# Designing a minibinder for a GXWXG domain-containing protein

The target is a GXWXG domain-containing protein from Actinomycetes.

Target sequence: MSTRERFDELRSAVAPTPAQLDELWSDLEVATVEDMLGHWAGGDFAMEHPASALLEKIKWHGKWFDGPLDVSPIVVRSDDGGIEANAAAAGGGAASVWSVEFRGESTATMVYDAMGVFDHFKKVDGDTVVGIMNGKLEPVFGTNDLYYFWLEREK

Starting binder: VEEEEKEAIRRILRFLLFLFEGENEKYYEFLEEALEEAENGEISLDEFIEILEELREEMAEDGESSAILSIVAFYINKLRKYRERRRR

Structure prediction before any mutation:
């Protein structure tokens, strides 16, 4: 089964576990900072994590990587059908992206300006990545459990 | 240990208050009262688990969405596991 097929299976699964998602993650290709540039729509894996409820409440749409020092980590849907960056939902700032070591691999990692939170990325393919939210999660969510999500490149 | 527990309780309550803000006044007010007690250090771990269990039961009776119920259940399970490790 290809990594794309395994990703699609987990995305449609009922409550995939961190162990299942980590098995997929280990086989993905690392993402470069350049790989992340562009606009992305996002979703999650229906796992039990408080970040899922947060993203639903704020109507999270995705992330915009307009440059390595110019990242809008929380782009939201407005009531009028528009899409806009929401700095308040990101703790009052934006983000940047760097190559950072995680689990023995150097991969693109988004760093929030206003929170001690990091998103690590690996590629399913050129248009799809898996993200893992890491960092000082307990002050934000009341847990240090990692949160897993995906991004699909927008046209 | 005990002070870390009290701070964890406060953090979870503040997060839940944010989630329920503007969504359901009944649950928001319930959580607001709990946070007031937690700020004063008046809620034990056992009491907090009971508070969340009551909230989950009421939400289920009121027909709340499964996503919101899942988050409350997440914290209940997390706290039960923590309590079990502490007793060892």
């Amino acid at each position: 089964m290809s990594t794309r097929e395994r990703f699609d299976e987990l995305r449609s699964a009922v409550a995939p576990t961190p162990a299942q998602l980590d098995e997929l993650w280990s086989d993905l290709e690392v993402a470069t900072v350049e790989d992340m540039l562009g606009h992305w729509a996002g979703g999650d894996f229906a796992m039990e994590h408080p970040a899922s409820a947060l993203l639903e409440k704020i109507k999270w749409h995705g992330k915009w990587f307009d440059g390595p020092l110019d990242v809008s980590p929380i782009v939201v849907r407005s009531d009028d059908g528009g899409i806009e960056a929401n700095a308040a939902a990101a703790g009052g700032g934006a983000a940047s992206v760097w190559s950072v070591e995680f689990r023995g691999e150097s991969t693109a990692t988004m760093v929030y300006d206003a929170m001690g939170v990091f998103d690590h990325f690996k590629k399913v393919d050129g248009d799809t990545v898996v993200g893992i939210m890491n960092g000082k999660l307990e002050p934000v969510f009341g847990t240090n459990d990692l949160y897993y999500f995906w991004l699909e490149r927008e046209k | 240990v005990e002070e870390e527990e009290k701070e964890a309780i406060r953090r979870i309550l503040r997060f839940l208050l944010f989630l329920f803000e503007g969504e359901n006044e009944k649950y928001y007010e319930f959580l607001e009262e709990a946070l007031e007690e937690a700020e004063n250090g008046e809620i034990s771990l056992d009491e907090f688990i009971e508070i969340l269990e009551e909230l989950r039961e009421e939400m289920a009776e009121d027909g709340e969405s499964s996503a919101i119920l899942s988050i409350v259940a997440f914290y209940i399970n997390k706290l039960r596991k923590y309590r079990e490790r502490r007793r060892r």

All structures and outcomes here are computed rather than measured, with each effect inferred by comparing predicted interfaces.

## Trial 1: A73N

Q: Binder residue A73, in helix 4, makes no lasting contact with the target. True or false: A73N would impair recognition?

A: False; predicted recognition stays steady. N73 is no more engaged than alanine, which probably explains the tie. The starting design remains the parent, the best design so far.

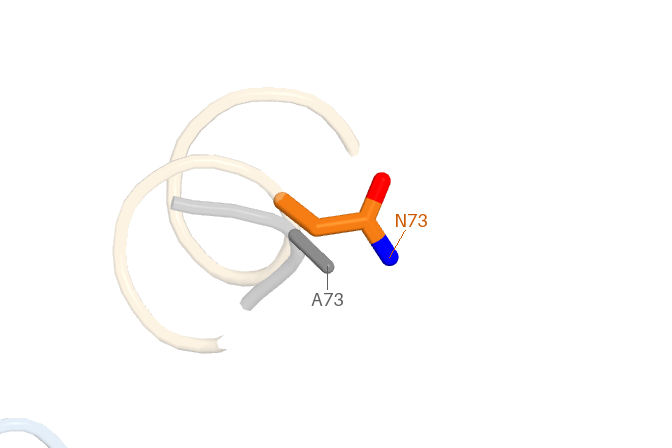
A73N, with no target residue close enough to draw; close-ups show old side chains in gray, new ones in orange and target residues in blue. Each close-up shows one of several predicted models, with close polar atoms joined by dashes; the text follows the consensus of the predictions, so the two can differ.

## Trial 2: L16A and S70K

Q: Neither L16 in the binder's helix 1 nor S70 in helix 4 consistently touches the target. How do L16A and S70K together affect the bound state?

A: It is predicted to be destabilised, and the pair is dropped. No reliable binding pose emerges, and the contacts don't explain why.

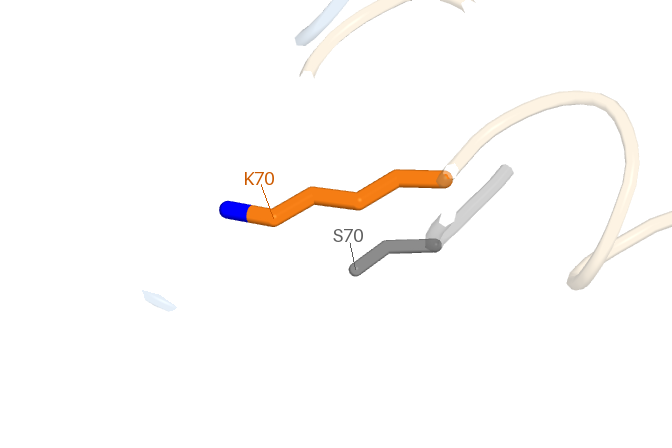
S70K, with no target residue near enough to show.

## Trial 3: R11I

Q: R11, in helix 1, lies against target E138 and P139 and forms a salt bridge with E138. Would an R11I variant beat the parent?

A: Probably not; it is predicted to fall short, with an uncertain pose. Isoleucine cannot form the salt bridge, and apparently nothing in this design compensates. R11 stays.

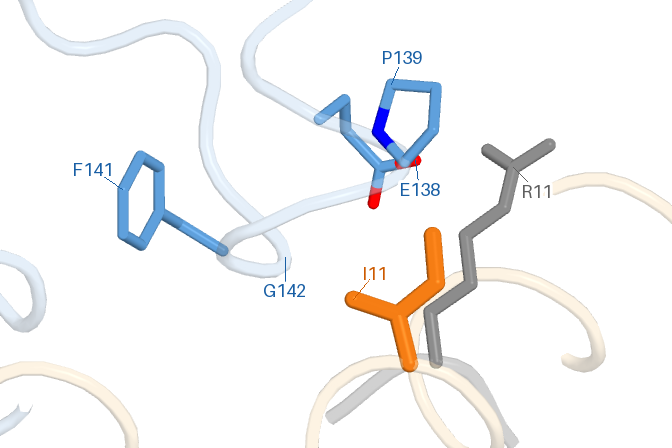
R11I beside target E138, P139, F141 and G142.

## Trial 4: E23G

Q: The binder's loop residue E23 forms a salt bridge with target K57. How would binding shift with E23G?

A: It is expected to weaken, and the model cannot place the binder reliably. Glycine removes the charge and may loosen the loop. The parent keeps E23.

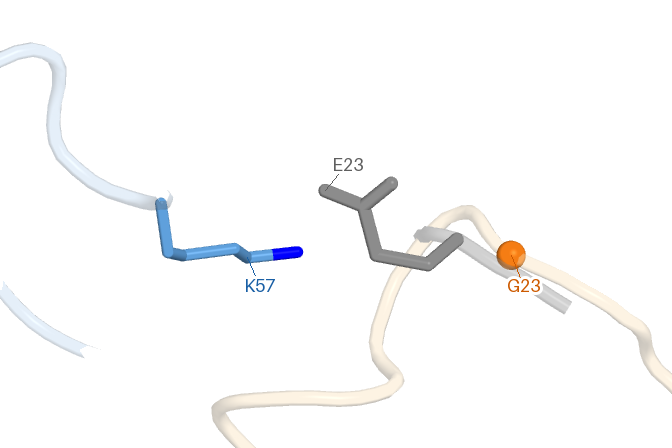
E23G near target K57.

## Trial 5: R11H and F74Y

Q: R11 pairs with target E138, while F74 in helix 4 rests on target E48, P50 and T143. True or false: R11H with F74Y would impair recognition?

A: True; predicted recognition suffers, and no clear pose is found. Shorter, mostly neutral histidine is probably a poor partner for E138, but the two effects cannot be separated here. Neither is kept.

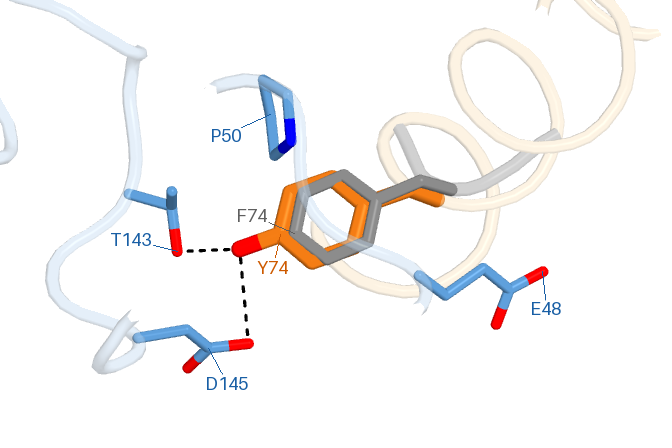
F74Y among target E48, P50, T143 and D145.

## Trial 6: Y75H

Q: Y75, in helix 4, touches target P50 and G142 and hydrogen-bonds to the backbone of target F141. What does Y75H do to the bound state?

A: The model predicts a less stable complex, without a dependable pose. Histidine's smaller ring may not reach that backbone while also covering the proline. Y75 stays.

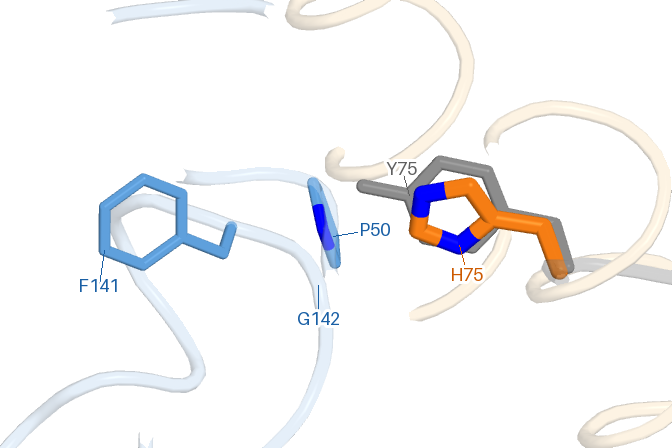
Y75H beside target P50, F141 and G142.

## Trial 7: R11I and F15N

Q: R11 contacts target E138 and P139, and one helical turn along, F15 sits against target P50, L54 and F141. Would a variant with R11I and F15N outdo the parent?

A: Most likely, yes, and by a large predicted margin. It becomes the parent. I11 rests on target P139, while N15 touches target L54 and hydrogen-bonds to the backbone of target V140. Binder F18 loses a backbone hydrogen bond to target K57.

R11I alone did worse, so F15N makes the difference when I11 is present. The small amide may seat the helix against the exposed backbone, though F15N is untested by itself.

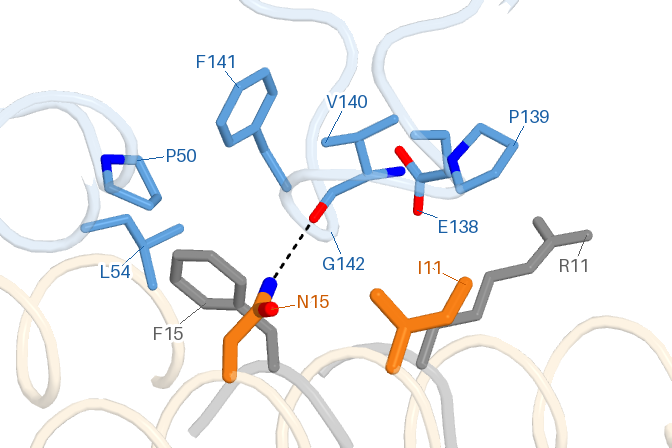
F15N and R11I with target P50, L54 and E138 through G142.

## Trial 8: K78N

Q: In this parent, K78 in helix 4 leans on target T143. How would binding respond to K78N?

A: It is predicted to weaken sharply, and the pose becomes uncertain. Asparagine lacks lysine's reach and charge. Both may matter near target D145, which formed a salt bridge with K78 in the starting design. K78 stays.

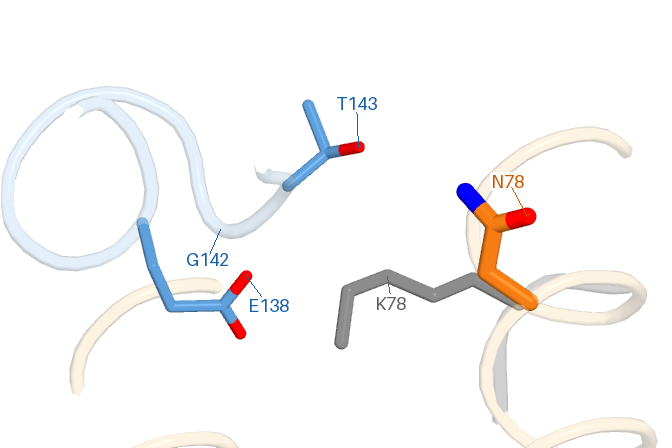
K78N near target E138, G142 and T143.

## Trial 9: A8R

Q: A8, in helix 1, only grazes target E138. True or false: A8R would impair recognition?

A: False; predicted recognition improves, and A8R joins the parent. R8 lies along target E138 and forms a salt bridge with it. This likely restores the charge pairing lost with R11, now supplied from one turn earlier in the helix.

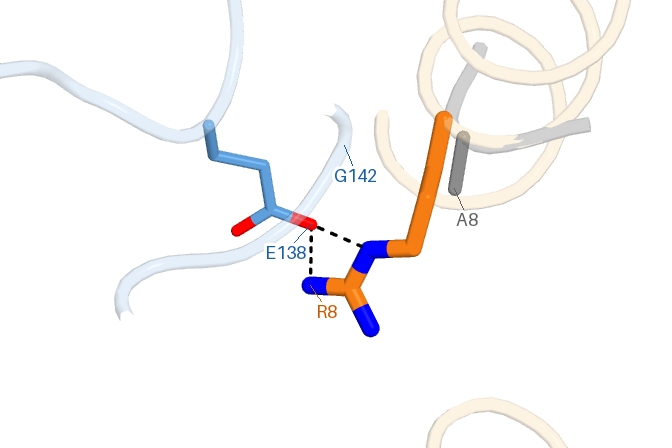
A8R with target E138 and G142.

## Trial 10: N15F and F74Y

Q: N15 touches target L54 and bonds to the V140 backbone, while F74 covers target E48, P50 and T143. How do N15F and F74Y affect the bound state?

A: Its predicted stability is about the same, so the parent stands. F15 regains target P50 and F141 but gives up the hydrogen bond. Y74 keeps its packing and adds hydrogen bonds to target T143 and D145. Elsewhere, binder R8, L19 and I71 lose packing against target E138, L54 and P50, respectively.

Gains and losses may cancel. Evidently N15 is not indispensable, and position 74 can accommodate tyrosine in this setting.

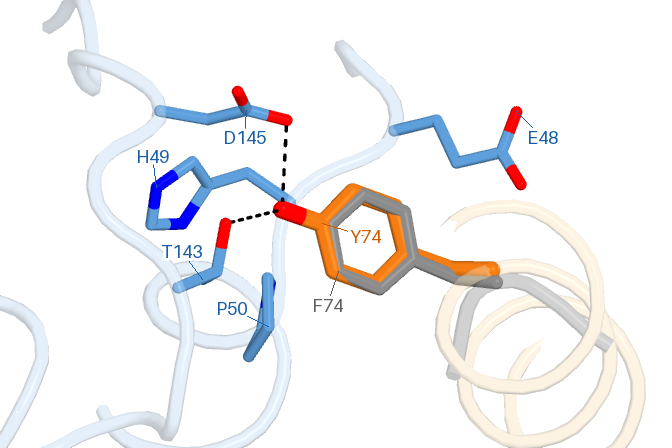
F74Y with target E48, H49, P50, T143 and D145.

## Trial 11: I11Y

Q: Binder I11 rests on target P139. If an I11Y variant were built, would it beat the parent?

A: Probably not; it falls far short in the prediction, with no trustworthy pose. A broad, rigid ring may crowd a spot that accepts compact isoleucine or flexible arginine. I11 stays.

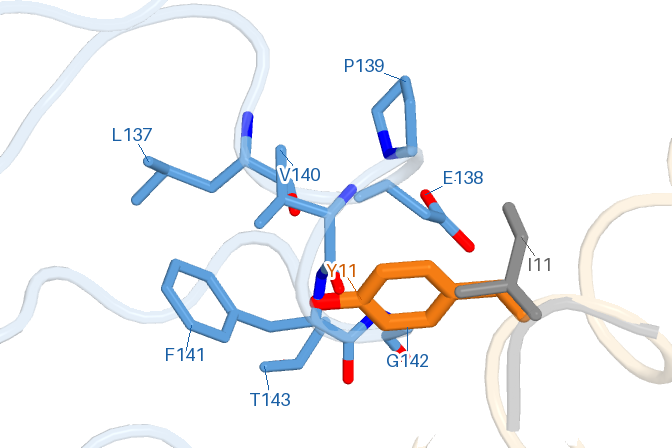
I11Y alongside target L137 through T143.

## Trial 12: L19V and A67L

Q: L19, in helix 1, contacts target A53 and L54, while A67, in helix 4, makes no regular contact. How would binding shift with L19V and A67L?

A: It is expected to strengthen, and both enter the parent. V19 keeps leucine's partners, L67 reaches target S52, A53 and E56, and binder F74 picks up target H49. Wider coverage of the target helix is a plausible reason, but neither substitution is tested alone.

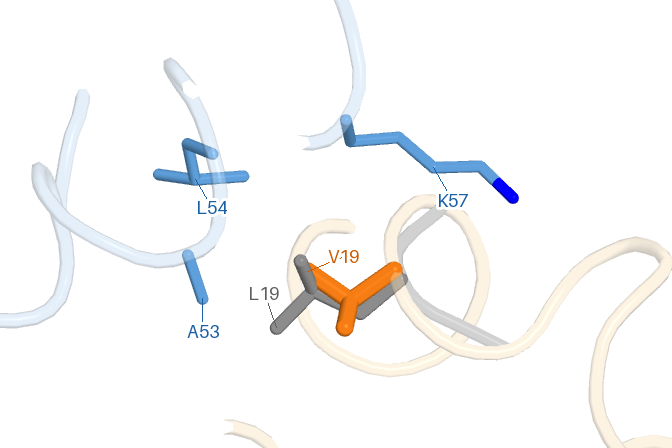
L19V against target A53, L54 and K57.

## Trial 13: F18W and E21A

Q: F18, in helix 1, nestles against target L54, K57 and I58, and the backbone of binder loop residue E21 hydrogen-bonds to K57. True or false: F18W with E21A would impair recognition?

A: True, and severely so in the model, which finds no reliable pose. Tryptophan may not fit this patch. Alanine could keep the backbone bond but removes a negative charge near the lysine. Either could be responsible, and both are dropped.

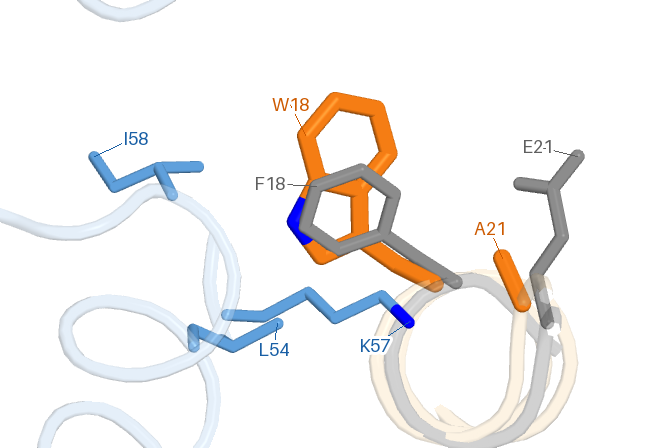
F18W and E21A near target L54, K57 and I58.

## Trial 14: F18I and E23W

Q: F18 covers target L54, K57 and I58, and E23 pairs with K57's charge. What do F18I and E23W do to the bound state?

A: It is predicted to be greatly destabilised, with the binder's position unresolved. Isoleucine lacks the flat ring, and tryptophan removes the salt bridge, as E23G did. Both losses may contribute, and the parent is unchanged.

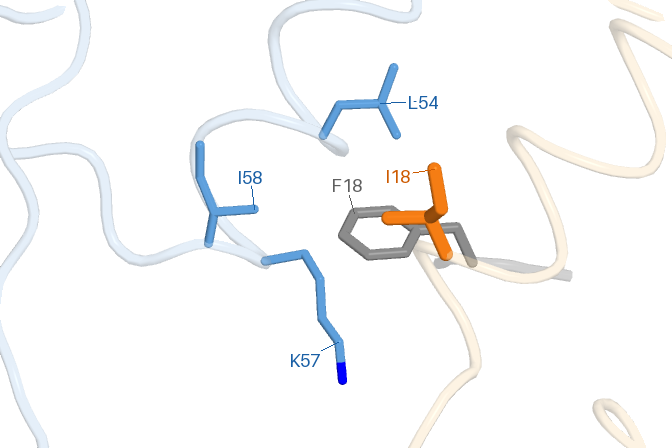
F18I beside target L54, K57 and I58.

## Trial 15: I71M

Q: I71, in helix 4, sits on target P50 and A53. Would an I71M variant bind better than the parent?

A: Most likely, yes; predicted binding improves, and I71M is carried forward. M71 keeps those contacts and extends to target L54, while binder F74 now also touches target D145. The longer, unbranched side chain probably fills this hydrophobic patch more completely.

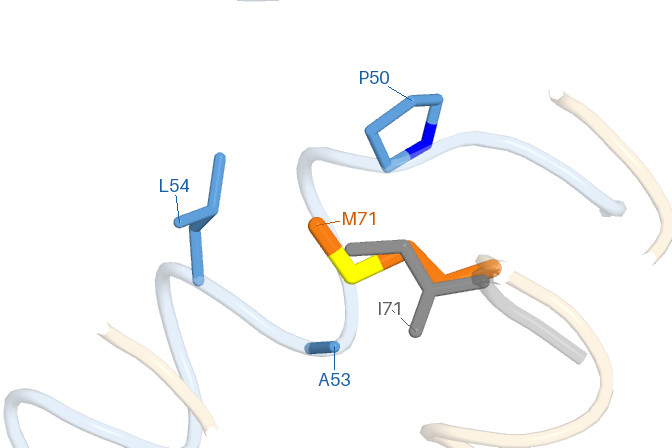
I71M against target P50, A53 and L54.

## Trial 16: F74I

Q: Binder F74 spans target E48, H49, P50, T143 and D145. How would binding change with F74I?

A: It is expected to weaken greatly, and no convincing pose remains. Phenylalanine and tyrosine can both lie across this surface, so the aromatic ring is probably what isoleucine is missing. F74 stays.

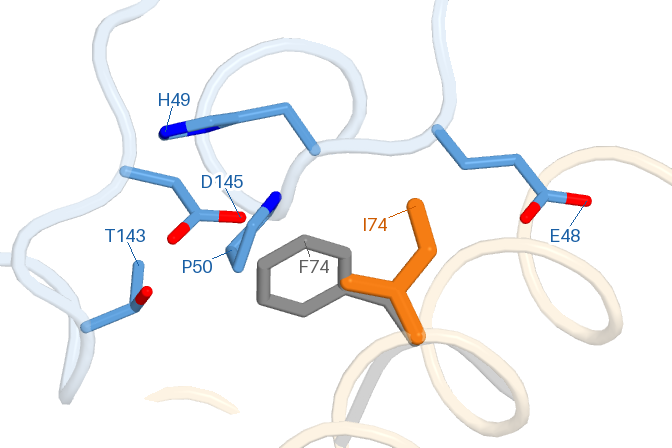
F74I among target E48, H49, P50, T143 and D145.

## What this target wants from a binder

The best design comes from trial 15 and carries A8R, R11I, F15N, L19V, A67L and I71M. Its interface is confidently modelled, and it is predicted to bind far better than the starting design.

Final binder: VEEEEKERIRIILRNLLFVFEGENEKYYEFLEEALEEAENGEISLDEFIEILEELREEMAEDGESSLILSMVAFYINKLRKYRERRRR

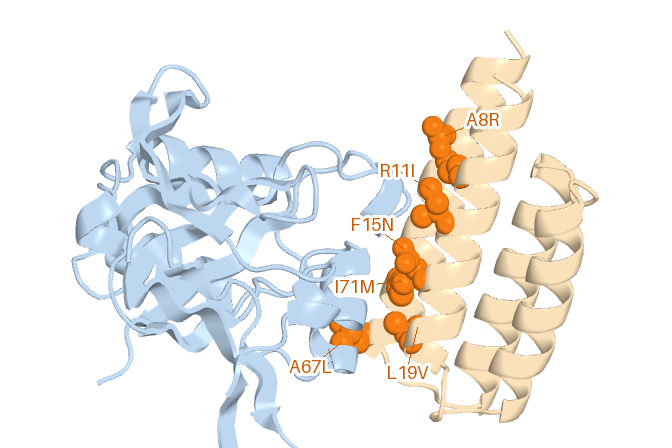
The final complex, with the target in pale blue, the binder in pale orange and side chains that differ from the start as orange spheres.

The predictions favor hydrophobic coverage of the target helix from P50 to I58, supplied by binder F18, V19, L67 and M71. Beside it, they favor an aromatic ring at binder position 74, and tyrosine at 75 to cover target P50 and bond to the F141 backbone. Compact I11 on target P139 works together with polar N15, which reaches the target V140 backbone.

Around this core, they favor complementary charges: binder R8 with target E138, E23 with target K57, and K78 with target D145. The backbone of binder E21 also holds K57.

The changes to avoid, by these predictions, are removing the charge at binder position 23 or 78, putting tyrosine at 11, shrinking Y75 to histidine and losing the ring at 74. Replacing F18 also looks risky, although it was only tried alongside other substitutions.